# Reshaping a minibinder against an OB domain-containing protein

The target was an OB domain-containing protein.

Target sequence: MVNEVKYQDFAYNIGKVVKIRGKVAKEIWQHMTTIINSHDNMEYFDMEENYQIVVYSKDLISRSGTVELTGELIKIEGKHKNPKSKIHDDFYEFQLIVDSWKEVEID

Starting binder sequence: QDYYVVEYWMPLGNEEDILEWLEEIAKIRNSLIAVVKNVIKVLELLRDNGYITEEEYEEYVEKFFELISQ

Predicted complex (target, then binder):
């Protein structure tokens, strides 16, 4: 059984296949760069709770409306390499390796 | 699954930061298709969000392909 999760649930679901809901984002912020050979379509994804997550899929997520993504939740830990940045403590983020996606109807 | 973390944040708008990011990501030798797609996606987003111009986008793409040809 694959559960839909919210941002608040991510810490309990690292390494699990989960479902998230939202839209492909148009606006972006800085985040960790990850290169995934098997899932080479990167998108910025806005979850319904105003949390943005980077996602990687095998097939382009070609819808602008609300979609449901199913995939493996991963925790990326990194180091800030820009010495000019005033923000030095952001050393982890969650990303999703998408196995499948579908459009969803807003009920 | 195999993935590589580039220990560098995706840049916003600053030429020095963009060039440094391009140089770092170009070092990934065994994931070239994924690297190219990631770089092009990022540069397109920077252009579409107004962080770089269309001309700057074309120049960064040219620079990136020069880097991976070395």

Every structure and outcome here was predicted by computer, and none was measured at the bench.

## The N-terminal strand and helix 2

When D2V, Y4I and L45Y went into the starting binder, predicted affinity fell. The binder's Y4 had shared a backbone hydrogen bond with target I35, which the isoleucine only brushed. On helix 2, Y45 kept the leucine's packing against target I28 and Y44 and added hydrogen bonds to target A25 and E43, but bonds to target N37 and N41 disappeared elsewhere. The losses may have outweighed the gains, and the starting design remained the current lead.

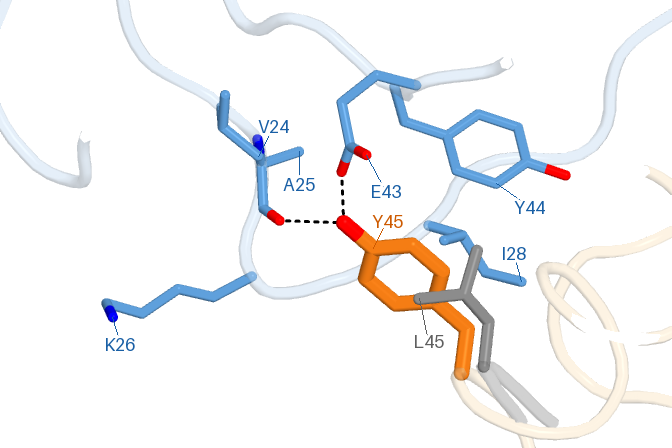
L45Y near target A25, I28, E43 and Y44, with the old side chain gray, the new one orange and target residues blue. Each close-up shows one of several predicted models, with close polar atoms joined by dashes; the discussion ignores those that don't recur across predictions.

With V5H, E7Q and K41A in place, the binder was predicted to underperform the current lead. On its strand, H5 added contacts with target M32 and E77, and Q7 still lay against target K81. The likelier cost was on helix 2, where alanine could replace neither the lysine's salt bridge to target E43 nor its packing against target M42.

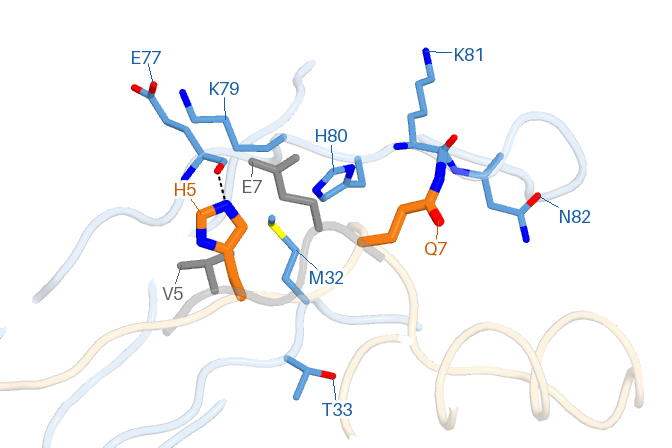
V5H and E7Q near target M32, E77 and K81.

The variant carrying D2E and E7T bound more strongly than the current lead in the prediction, and replaced it. Binder position 2 stayed at the fringe of the interface. Position 7 traded contact with target K81 for a backbone hydrogen bond to target T33. Threonine favors extended backbones and may have helped the strands pair, though neither change was tried alone.

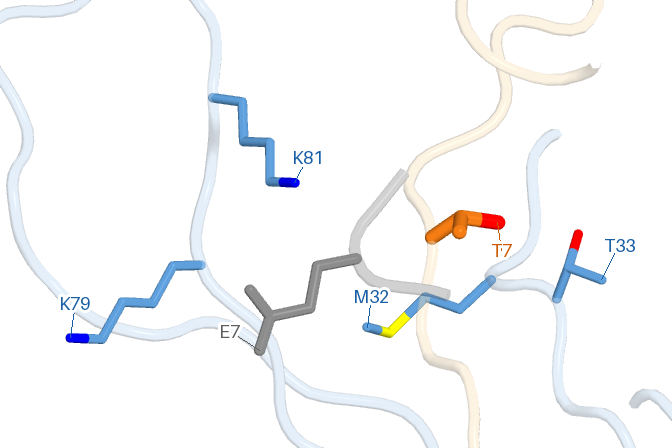
E7T near target M32, T33 and K81.

After K41R, L45F and L46K, all on helix 2, computed affinity was much lower. The arginine kept the salt bridge to target E43, the phenylalanine still met target I28 and Y44, and position 46 lost only a glancing touch on target I28. Packing even grew elsewhere, so the contacts did not explain the drop.

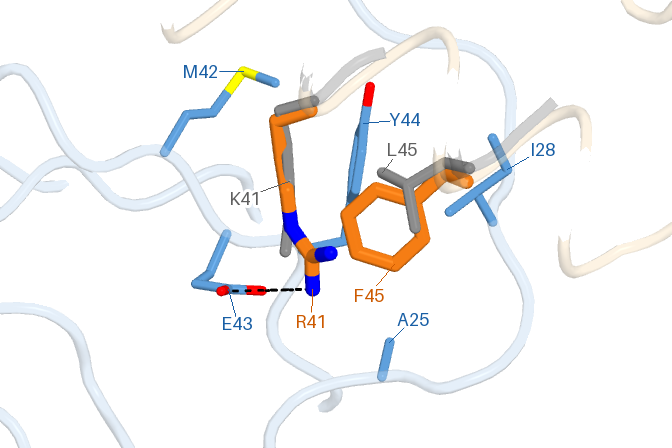
K41R and L45F near target I28, M42, E43 and Y44.

Next came L45P and L46Y, predicted to bind far more loosely than the current lead. The proline retained target I28 but gave up target Y44, the tyrosine found no lasting partner, and binder K37 lost its hydrogen bond to target N41. Proline lacks the amide hydrogen that a helix relies on, so it may have disturbed helix 2.

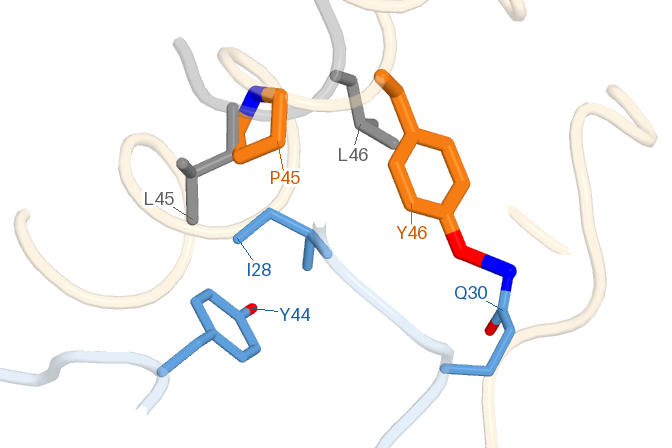
L45P and L46Y near target I28, Q30 and Y44.

## Around the target's T33 to I35 strand

Putting Y3N, M10I and V35W into the binder made predicted affinity fall sharply. Binder Y3 had rested on target T34, I36, I74 and I76, and binder V35 on target I35. The new design could not be placed reliably on the target, leaving no contacts to compare. A polar asparagine on that greasy patch, or a bulky tryptophan against the target strand, could have been responsible.

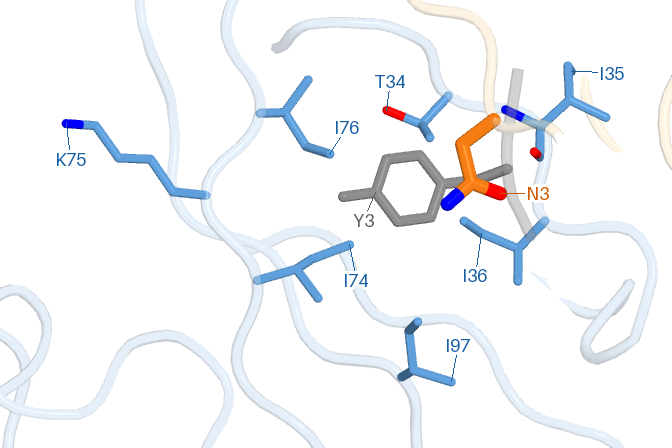
Y3N at the position facing target T34, I36, I74 and I76.

With V5K and Y57F, the modelled binder fell far short of the current lead. The lysine packed against target T34 and I76, where the valine had only skimmed the surface, while binder position 57 stayed out of the interface on helix 3. Binder S31 lost its hydrogen bond to target N37. A charge beside hydrophobic target I76 may have been costly, but the contacts gave no clear cause.

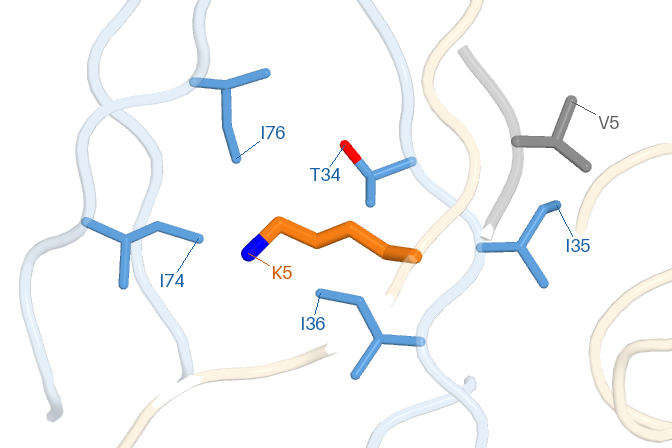
V5K near target T34 and I76, with the old binder laid onto the new pose.

For the W21Y and A34Y variant, predicted binding was much weaker than the current lead's. On binder helix 1, W21 had hydrogen-bonded to target T33, and on helix 2 the small A34 had sat lightly against target I35, I36, N37 and D40. No trustworthy arrangement of the complex emerged. Tyrosine may have failed to mimic the indole at one site or lacked room at the other.

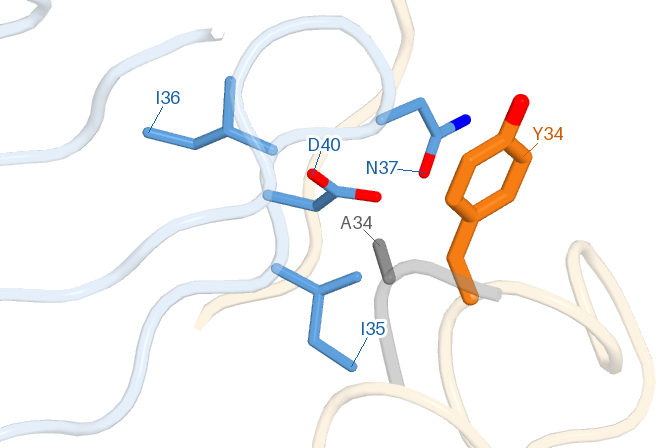
A34Y at the position facing target I35, I36, N37 and D40.

After V5I, L46Y and Y51L, expected affinity was lower. Binder I5 now packed against target I76 and binder Y46 against target I28, while position 51 still just grazed that same isoleucine. Nothing in these contacts accounted for the decline, a reminder that more packing need not mean a better design.

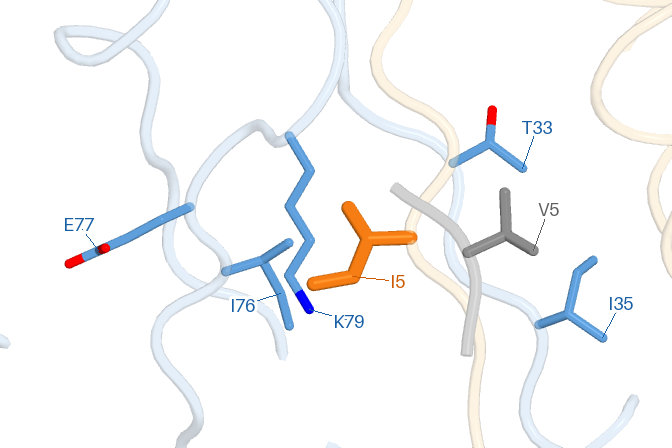
V5I near target T33, I35 and I76.

Q1F, Y8K and N49R together gave a complex predicted to be far looser. The binder's first residue lost its hydrogen bond to target S38, and position 8 lost its packing against target H80. Binder R49 preserved the bond to the backbone of target K26. Both new positive charges were at positions near target lysines, K81 and K26, so repulsion may have contributed.

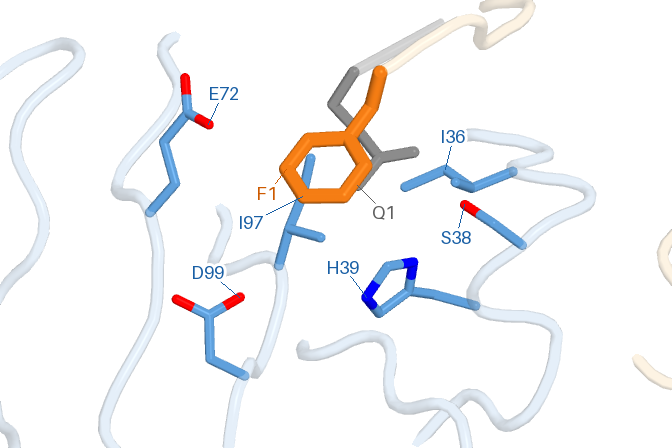
Q1F near target I36, S38, E72 and I97.

When I25M and K37A were introduced, computed affinity dropped steeply. The methionine on helix 1 kept hold of target I35 and reached target T33 as well. The alanine, however, gave up the lysine's salt bridge and packing with target D40 and its hydrogen bond to target N41, which seemed the more likely source of the damage.

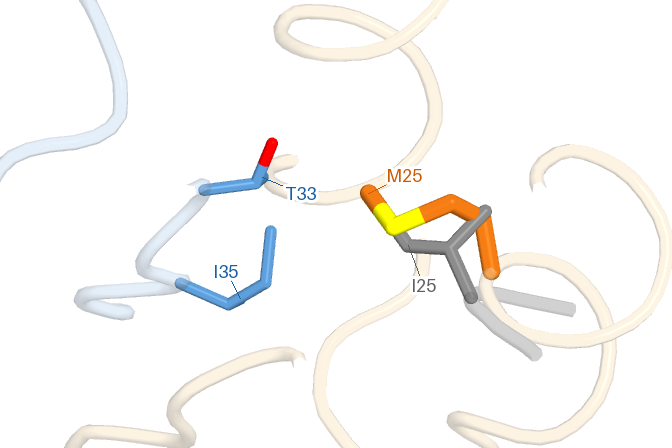
I25M near target T33 and I35.

With Y3M, V35R and L46V in place, the binder was predicted to outperform the current lead, and all three changes were carried forward. The contacts explained this poorly. Methionine surrendered the tyrosine's broad packing, arginine lay against target I35 as valine had, presumably through its aliphatic stem, and position 46 remained marginal. Any benefit may have been indirect, since binder Y8 gained packing with target K81 and binder S31 with target N37.

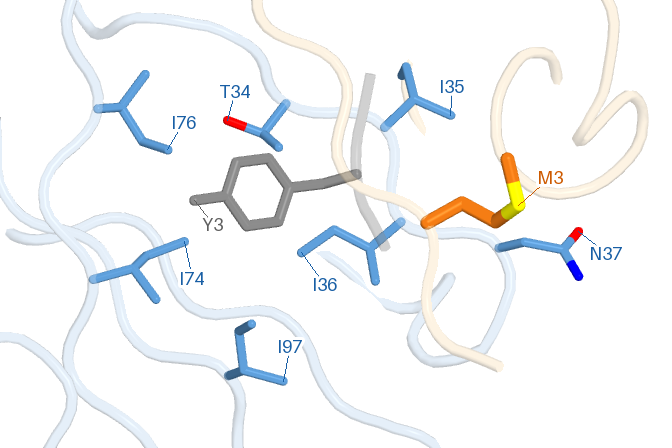
Y3M near target I35, I36, I74 and I76.

The design with E2K, V5R and N38L had much weaker predicted binding than the current lead. Neither new charge made much contact, while the leucine on helix 2 kept target I35 and added target M42. Binder Y8 gained a backbone bond to target T33 but left target K81, and binder W21 lost both its hydrogen bond and its packing with target T33. That suggested an unfavorable shift of the interface.

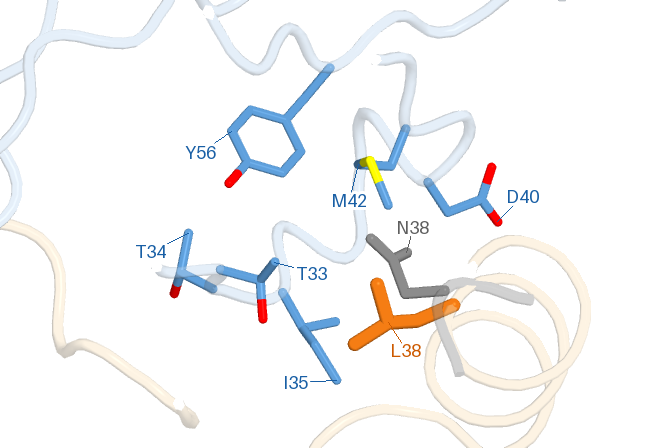
N38L near target T34, I35 and M42.

## The binder loop facing target Q30 and H31

After T7F and M10W, modelled affinity was about the same, and the current lead was kept. The phenylalanine settled against target M32, G78 and F91, where threonine had by now made little contact. The tryptophan leaned on target Q30, but lacked the methionine's backbone hydrogen bonds to target Q30 and H31 and its packing with target Y44. Gains and losses may have cancelled.

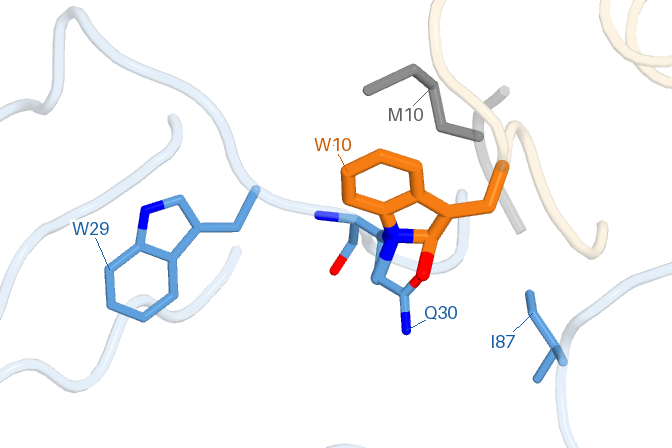
M10W near target W29, Q30 and I87, with the old binder laid onto the new pose.

Then came Y8F, D17S and the reversion V46L, expected to be looser than the current lead. Binder position 17 stayed off the target, and L46 packed against target I28. Without its hydroxyl, the ring at position 8 still met target K81 but lost the hydrogen bond to that residue's backbone and the packing with target H80. This hinted that the hydroxyl mattered.

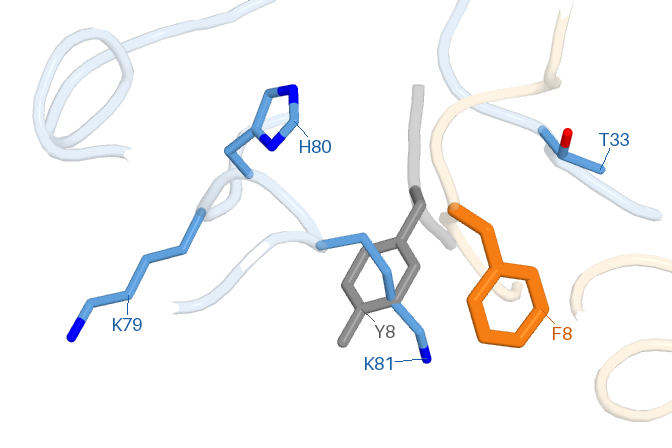
Y8F near target K79, H80 and K81.

When V6N, W21H and L45Y went in, predicted affinity fell a long way. Binder V6 had grazed target M32 and T33, binder W21 had bonded to target T33, and binder L45 had covered target I28. The new contacts were unknown because no dependable binding mode was found, just as in the earlier design that replaced this tryptophan.

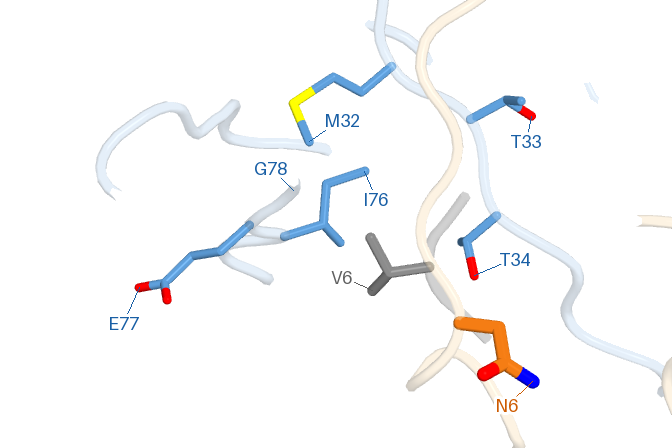
V6N at the position facing target M32, T33 and I76.

Carrying M10V and L45F, the binder trailed the current lead badly in the prediction. The valine scarcely reached target Q30 and made none of the methionine's hydrogen bonds. The phenylalanine added packing with target Y44, but binder N49 lost its bonds to the backbone of target K26 and I28. A branched residue in the loop or a larger ring on the helix may have upset these backbone interactions.

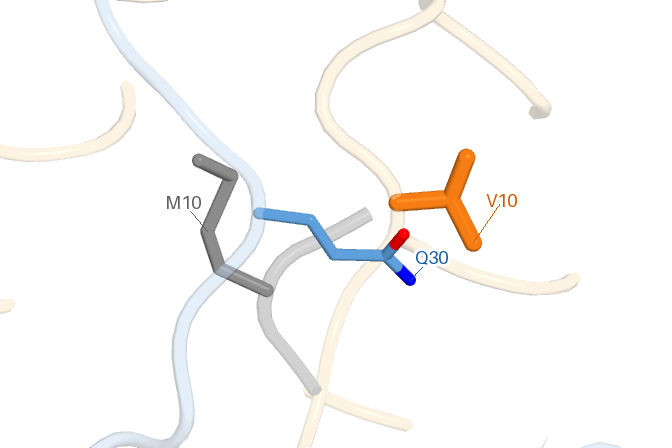
M10V near target Q30, with the old binder laid onto the new pose.

For the W9M, M10W and N49S variant, computed binding was weaker than the current lead's. Binder position 9 lost target H31, and W10 spread over target I28, W29 and Q30 without the former hydrogen bonds. Serine at binder position 49 no longer bonded to the backbone of target K26 and I28, probably because it was too short.

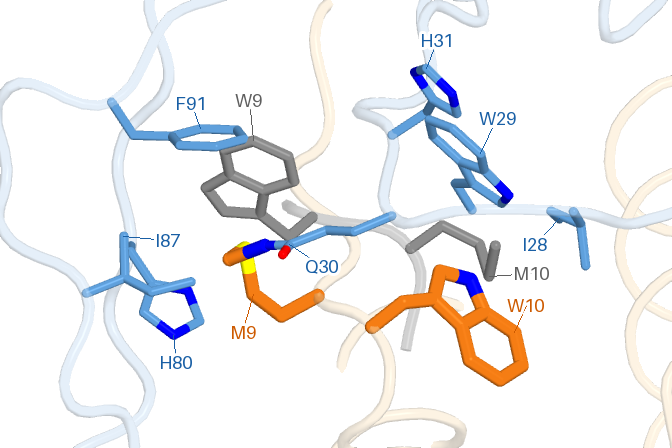
W9M and M10W near target I28, W29, Q30, H31 and F91, with the old binder laid onto the new pose.

## The whole interface

The best design carried D2E, Y3M, E7T, V35R and L46V. It was predicted to bind far better than the start, and its interface was modelled with confidence.

Final binder sequence: QEMYVVTYWMPLGNEEDILEWLEEIAKIRNSLIARVKNVIKVLELVRDNGYITEEEYEEYVEKFFELISQ

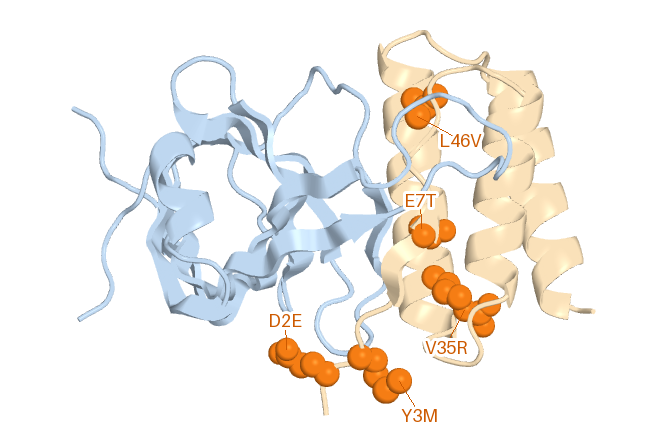
The final complex, with the target pale blue, the binder pale orange and side chains that differ from the start as orange spheres.

Because changes always came in groups, the lessons for single positions were inferences. The predictions favored a binder that kept a tryptophan at 21 against target T33 and surrounded target I35 with the side chains at 25, 28, 35 and 38. They favored lysines at binder 37 and 41 opposite target D40 and E43, leucine at 45 on target I28, and asparagine at 49 to bond with the target backbone. Along the binder's strand and the following loop, they favored tyrosine at 8 for target H80 and K81, then tryptophan at 9 and methionine at 10 for target Q30 and H31.

They disfavored designs that trimmed either lysine to alanine, replaced binder W21, put a ring or proline at 45, enlarged binder V5, or placed a β-branched residue at 10. Extra packing often failed to make up for lost hydrogen bonds and salt bridges, and the predicted gains came from designs that left those anchoring residues in place.